The target is the bacterial large ribosomal subunit protein uL6.

Target sequence: MSRIGKKAIEIPQGVEVSVENGQFIVKGRLGEMKRDYPARMLSVKVEDNKVFVSPVSKTEQTGVFWGTFRSHFNNMIQGVSKGWQKSLELVGVGYRAEVQGNDLVLTVGYSHPVKVTAPEGITFKVEKSIITVSGANKESVGDVSDKVRSIRPPEPYKGKGIKYIDEEVRRKAGKAAKTQTA

Starting binder sequence: SLRAEYDEHMRAIGARIRALARRQASLQERHAHAGGGERHRLERLLRRVFGQLLDSFWRNFRFQEDIRARAQ

Backbone model:
Amino acid sequence: MSRIGKKAIEIPQGVEVSVENGQFIVKGRLGEMKRDYPARMLSVKVEDNKVFVSPVSKTEQTGVFWGTFRSHFNNMIQGVSKGWQKSLELVGVGYRAEVQGNDLVLTVGYSHPVKVTAPEGITFKVEKSIITVSGANKESVGDVSDKVRSIRPPEPYKGKGIKYIDEEVRRKAGKAAKTQTA
Amino acid sequence: SLRAEYDEHMRAIGARIRALARRQASLQERHAHAGGGERHRLERLLRRVFGQLLDSFWRNFRFQEDIRARAQ
């Protein structure tokens, strides 16, 4: 495990952190998040605008355990302060997206538009061909973004579909050969 | 016996957690050097391993609470 994961977590300005009855609670500009943790196995303290996480006993298992929860608590703090986001791009003539209330509506080559309802805490934003998925929960942003891409993954010939902005779509030479006469 | 049950659980959960920790470390190393689509794929795998680690931690917690109650 990373040695860096053993450092105290800094609480940024505008974030309130509390620990009550085995529950880690963060509140910030972008909302509130809570996480139950096994308090008999993991000690969590908030002092001097920092979060200290330590195992109750020292074993190899508690080291992994401690690192995993510390990382998650750090993600929760960043989530309510800065937030998490991923951006996807529509590639293809006639492919488009728009936001209708709480829904992302995708026109991506099916016989009807496909609607993705934003789960609690997730916001869709569409600007031209770019879809941005945002929220305080890192795992939810990742999962929803993967779901959106999965509706029409980029195909290997023209790259048509929904891709992450920084994704390189592998192209097959067979498409070029297919445009040649037999 | 209760002690044998505890010892077997601790061996099994320890092996599970070690395996998950090794997989997480491997994925983190690959993620550090990844870009584009591979980076997003590795992040998906890391989310799955994180969930599996959480599940293992709560299974261990619930087991230990059960053992404690039964030993009273």

All structures and changes in binding described here were predicted by computation, and none was observed experimentally.

## Variant 1

G37S + F61M, both in the binder's second helix, left predicted affinity about the same as in the starting design. Serine made contact with target E167, which glycine had only grazed. Methionine kept the phenylalanine's contact with target R40 but lost P38 and M41. Binder F57 also lost several contacts, while I17 and L53 gained some. Neither change was kept.

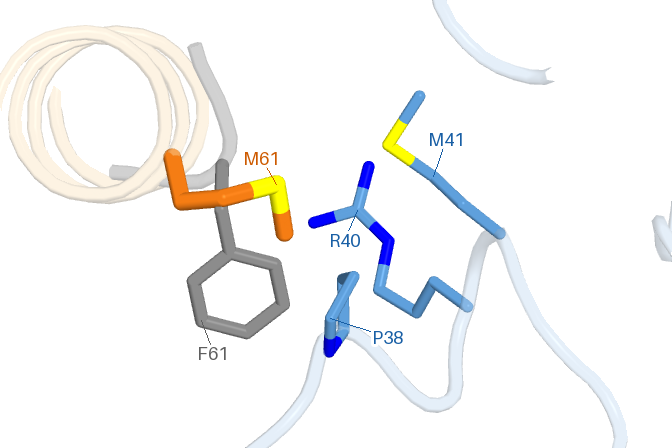
F61M beside target P38, R40 and M41, with the old side chain in gray, the new one in orange and target residues in blue. These views use one predicted model apiece and draw its polar contacts as dashes; the text follows the consensus of the predictions, so the two can differ.

## Variant 2

I13Y + E43Y ranked lower than the starting design. In the first helix, Y13 reached target Q61, where isoleucine had made no lasting contact. Y43 lay against target K86 and K138 but could not replace the glutamate's salt bridge to K86, and binder H40 lost its hydrogen bond to that lysine too. Leaving K86 without these partners may explain the decline, although the two changes were not separated.

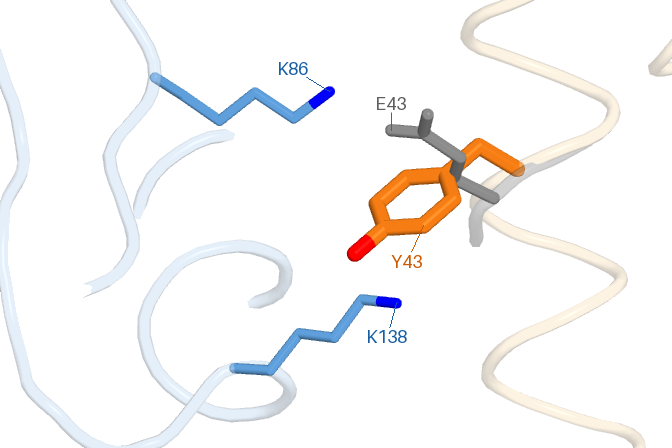
E43Y with target K86 and K138.

## Variant 3

E43S + N60T was predicted to weaken binding. The short, neutral serine hardly reached target K86, so the salt bridge was again lost. Threonine rested against target M41 and F65, where asparagine had only brushed M41. Together with variant 2, this suggested that an acid at position 43 was worth more than the contacts gained elsewhere.

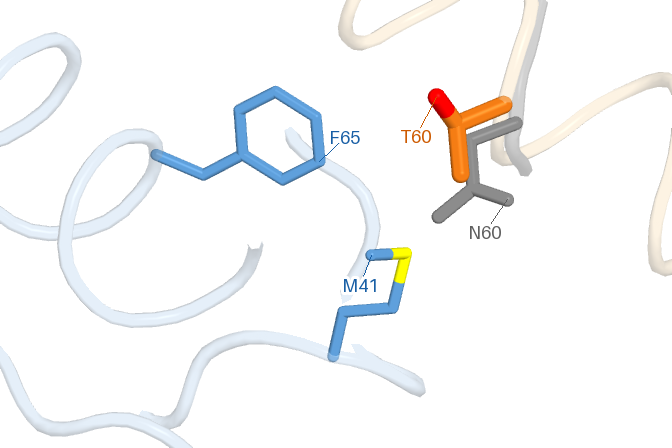
N60T with target M41 and F65.

## Variant 4

A12R + F61Y made no appreciable difference to the ranking. Neither alanine nor arginine at position 12 engaged the target. Tyrosine preserved the aromatic ring at position 61 and its contacts with target P38, R40 and M41, and its hydroxyl added no hydrogen bond.

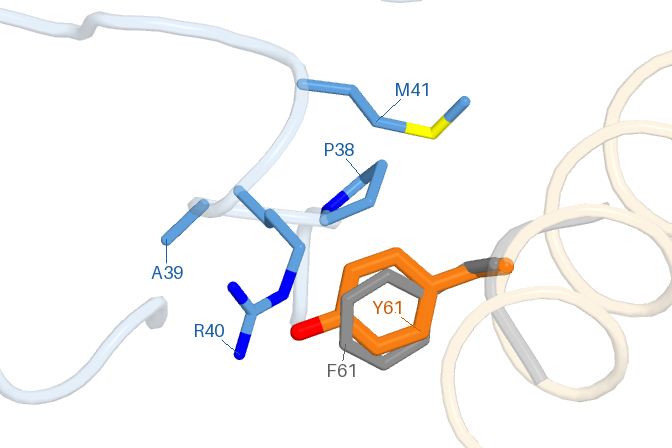
F61Y beside the target loop of P38, A39, R40 and M41.

## Variant 5

With I13F alone, predicted affinity was essentially unchanged. The longer aromatic side chain reached target Q61, as tyrosine had, but the new contact brought no evident benefit in this design.

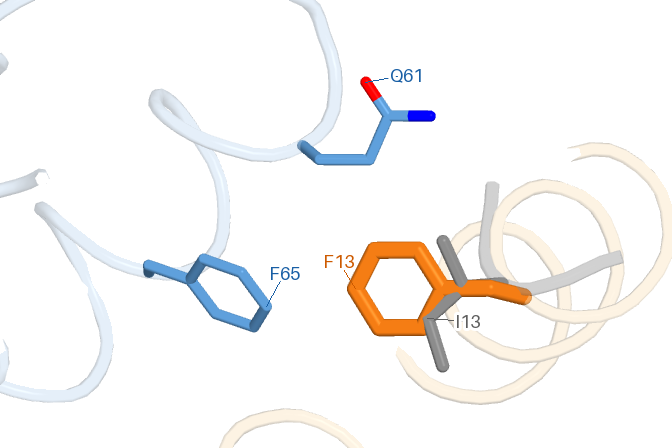
I13F with target Q61 and F65.

## Variant 6

G14A ranked level with the starting design. Alanine generally suits a helix better than glycine, but both sat at the very edge of contact with target Q61. Nearby, binder I17 gained a contact with target F65.

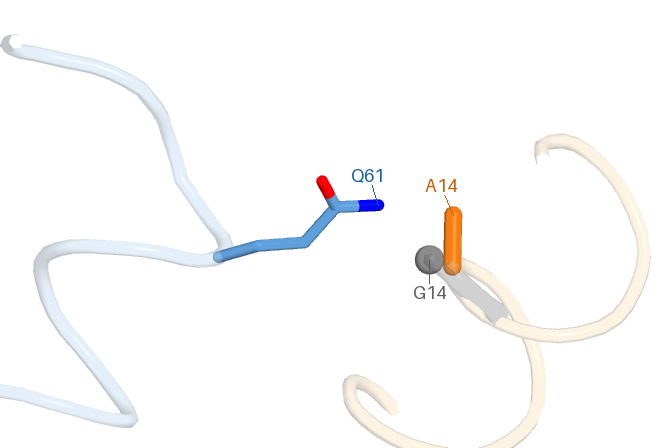
G14A near target Q61.

## Variant 7

R18E was expected neither to help nor to hurt. Arginine had formed a salt bridge from the first helix to target E60, whereas glutamate made no persistent contact. That ion pair therefore appeared dispensable, as solvent-exposed salt bridges often are. The starting design remained the best design so far.

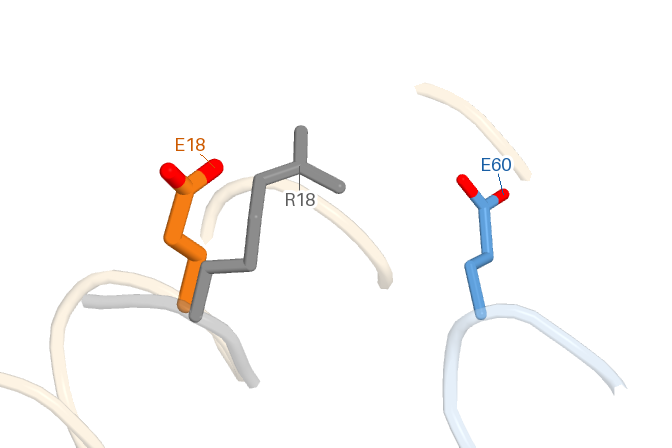
R18E near target E60.

## Variant 8

G37Y + E65R was predicted to strengthen binding. Glycine had only skirted target residues 166 to 168, while tyrosine lay against R149, Y164 and E167, offering a broad ring to their long or aromatic side chains. R65 gave up the glutamate's salt bridge to target R40 and found no new partner. Elsewhere, binder Q24 gained a hydrogen bond to target T68, I17 gained contacts and F57 lost some. The tyrosine was a plausible source of the gain, but neither change was made alone. Both were carried forward in the best design so far.

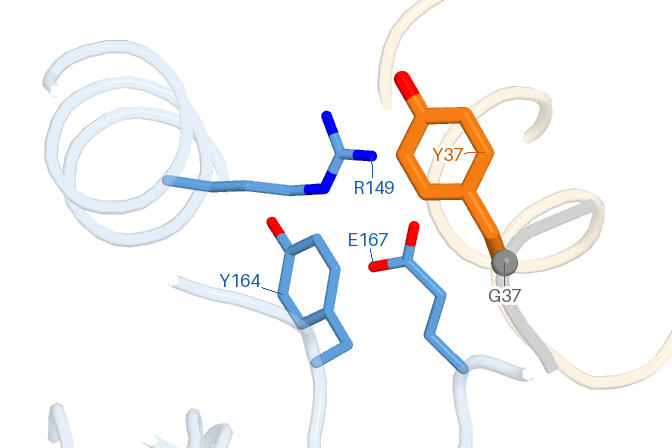
G37Y with target R149, Y164 and E167.

## Variant 9

Y37L ranked about the same as variant 8. Leucine retained target R149 and E167 but lost Y164, and binder R44 lost its salt bridge to target D146. An aromatic ring did not seem to be required at position 37, though the tyrosine was kept.

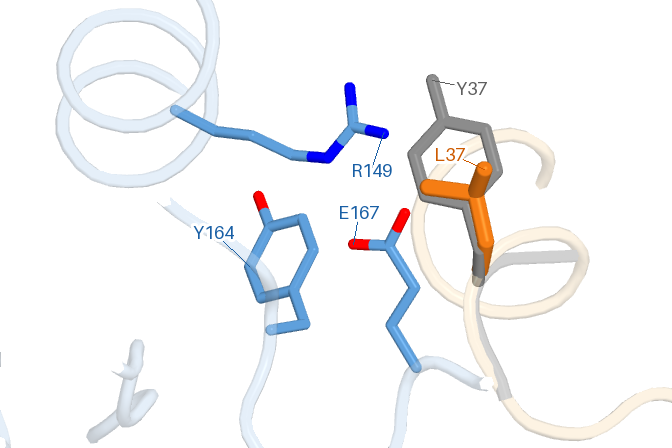
Y37L with target R149, Y164 and E167.

## Variant 10

R3E + Y37L also left predicted affinity where it was. Position 3, near the binder's N-terminus, stayed clear of the target with either charge. Leucine again contacted target R149 and E167 without reaching Y164.

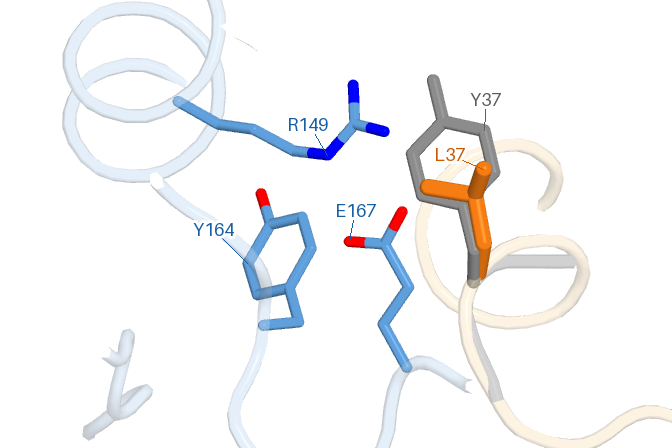
Y37L, here from R3E + Y37L, with target R149, Y164 and E167.

## Variant 11

H40Y + L53Q was expected to be a much weaker binder than variant 8. Histidine had hydrogen-bonded to both K86 and D166 of the target. Tyrosine kept the bond to D166 and still lay against K86 and Y164, but lost the bond to K86. In the middle of the second helix, leucine had contacted target V64 and F65, whereas glutamine touched only V64 and brought a polar amide to this hydrophobic patch. Either change, or both, could have caused the drop.

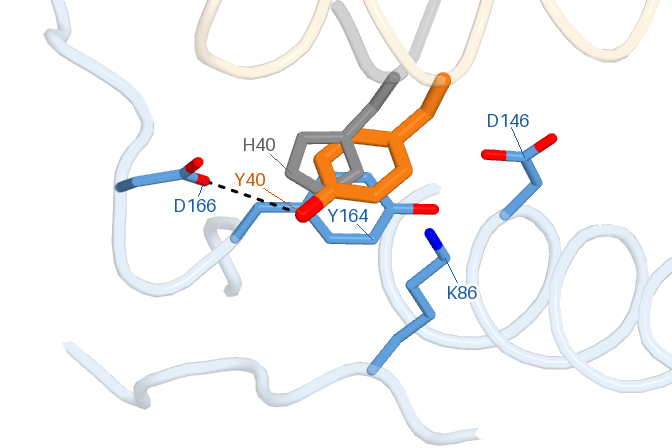
H40Y with target K86, D146, Y164 and D166.

## Variant 12

Predicted affinity was far lower with I17W + Y37D. Tryptophan contacted the same target residues as isoleucine, Q61 and F65. Aspartate lost target R149 and Y164 and placed a negative charge next to E167. Repulsion there was a reasonable explanation, since neutral leucine had been tolerated, but the bulk of the tryptophan may also have mattered.

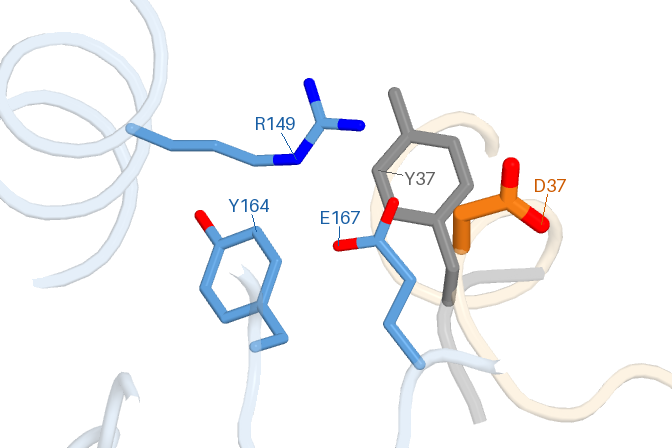
Y37D with target R149, Y164 and E167.

## Variant 13

R18Y + H40V ranked far below variant 8. Y18 lost the salt bridge to target E60, a loss that had cost little in variant 7. Valine, which has no polar side-chain atoms, lost the hydrogen bonds to target K86 and D166 and touched only Y164. Position 40 was thus the likelier cause. Both of its replacements broke the bond to K86, suggesting that histidine's ability to bridge the lysine and the aspartate was important.

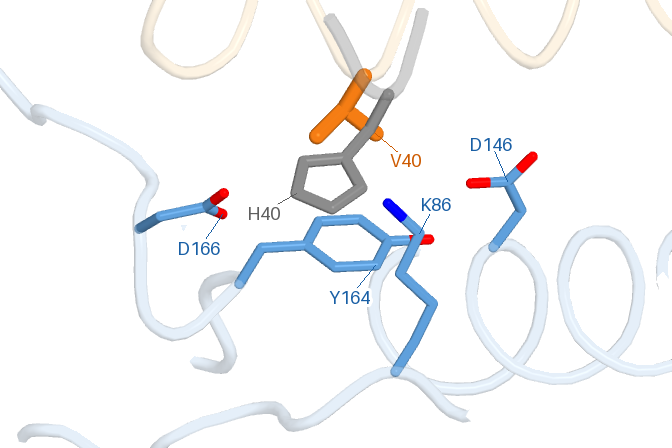
H40V with target K86, D146, Y164 and D166.

## Variant 14

F50H + W58M, both in the second helix, gave higher predicted affinity than variant 8. Histidine kept the phenylalanine's contacts with target T68 and H72 and added a hydrogen bond to H72. Tryptophan had lain against target D36 and Y37, and the slimmer, more flexible methionine reached P38 and F69 as well. Binder L54 also gained contacts with target T68 and H72, although Q24 lost its hydrogen bond. A closer fit along this target helix may have produced the gain, which could not be assigned to either change. Both were carried forward in the best design so far.

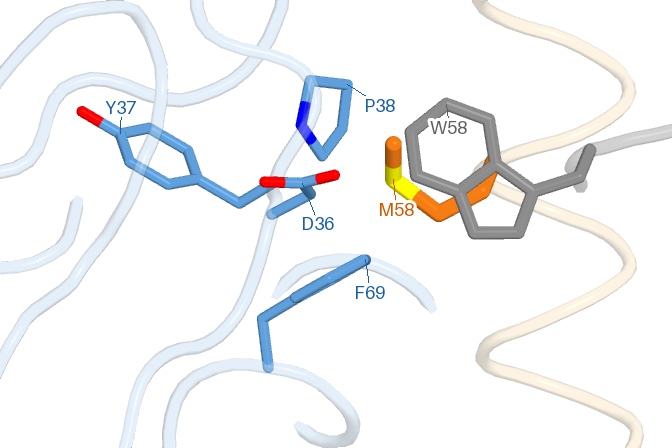
W58M with target D36, Y37, P38 and F69.

## Variant 15

R47L + F57Q was expected to hurt binding relative to variant 14. Arginine had formed salt bridges with target D143 and D146 and a hydrogen bond to the backbone of G142. Leucine lost all of these and merely rested against K138 and E139. Glutamine kept target F65 and F69 but lost V64, and several first-helix contacts disappeared. Removing a positive charge from an acidic patch and making a hydrophobic contact polar were both plausible costs.

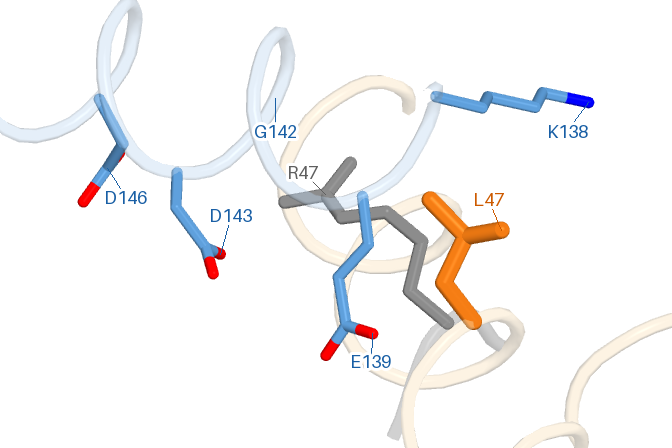
R47L with target K138, E139, G142, D143 and D146.

## Variant 16

A25R + Y37G ranked on a par with variant 14 and was not kept. Position 25 made no lasting contact with either side chain. Restoring glycine removed the contacts with target R149 and Y164 and left only a slight touch on E167 and E168. The contacts did not explain why this cost nothing, and the result cast doubt on how much the tyrosine had contributed in variant 8.

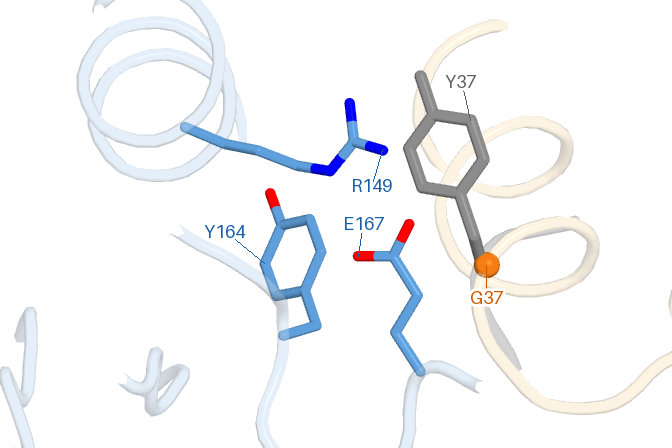
Y37G with target R149, Y164 and E167.

## Variant 17

L53F alone was predicted to weaken binding greatly. Phenylalanine kept the leucine's contact with target V64 and added T68, but binder A21 lost V64 and binder R68 lost its contact with target R40. The larger, rigid ring may have kept the helices from seating properly. With variant 11, this suggested that position 53 needed both the shape and the nonpolar character of leucine.

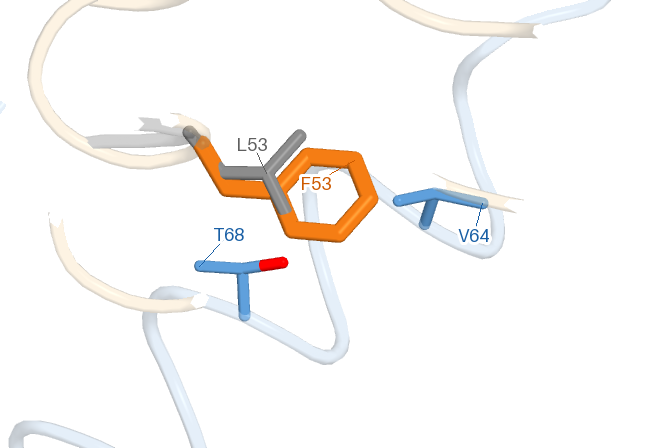
L53F with target V64 and T68.

## Variant 18

I13F, now added to variant 14, was expected to give a stronger binder. Phenylalanine reached target Q61, which isoleucine had not, and binder I17 gained a contact with target V64. The same change had been neutral in variant 5, where it also reached Q61. Its benefit thus seemed to depend on the rest of the design, perhaps through better seating of the first helix. It was kept.

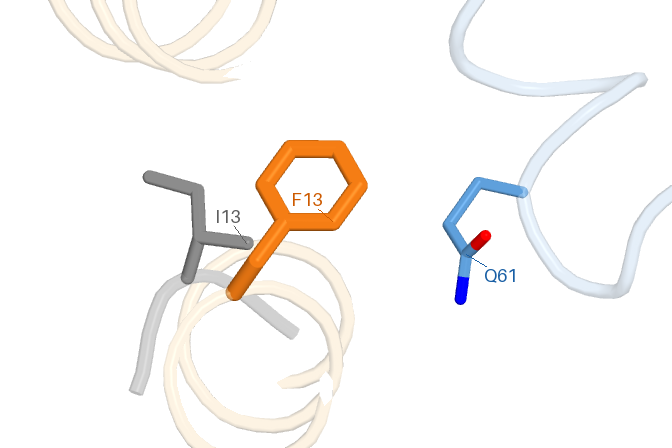
I13F, made in variant 14, with target Q61.

## Final design

Variant 18 was the best design overall, carrying I13F + G37Y + F50H + W58M + E65R. It ranked far higher than the starting design, and its interface was predicted with confidence.

Final binder sequence: SLRAEYDEHMRAFGARIRALARRQASLQERHAHAGGYERHRLERLLRRVHGQLLDSFMRNFRFQRDIRARAQ

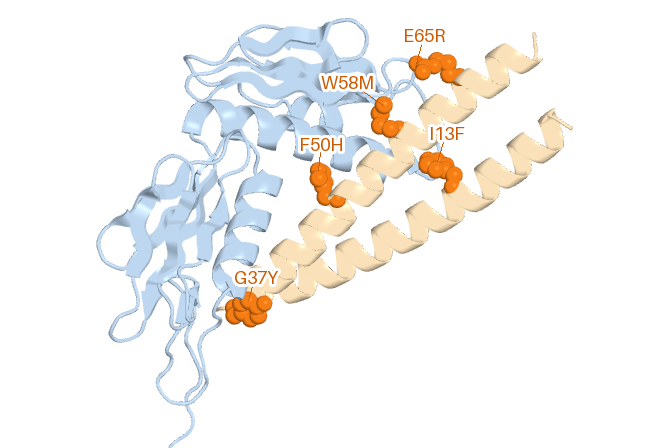
The final complex, with the target in pale blue, the binder in pale orange and the side chains that differ from the start as orange spheres.

## What the target wants

The predictions favored a binder that covered both a hydrophobic patch and a charged one. The first, around target V64, F65 and F69, was met by nonpolar binder residues I17, A21, L53, L54 and F57. Leucine at 53 had the clearest support, since phenylalanine alone was very costly. Around this patch, the favored design had phenylalanine at 13 against target Q61, a hydrogen-bonding histidine at 50 against target H72, and a flexible methionine at 58.

At the charged patch, the predictions favored histidine at 40 bridging target K86 and D166, an acid at 43 for K86, and arginine at 47 for D143 and D146, with binder R44 also pairing with D146. This evidence came from paired changes and was less certain for any one residue. Position 37 accepted several neutral side chains, and positions 3, 12, 18, 25 and 61 tolerated at least one replacement.

The predictions argued against a bulky ring at 53 and, more tentatively, against polar residues at 53 or 57, tryptophan at 17, an acid at 37 beside target E167, and replacing the polar partners at 40, 43 and 47.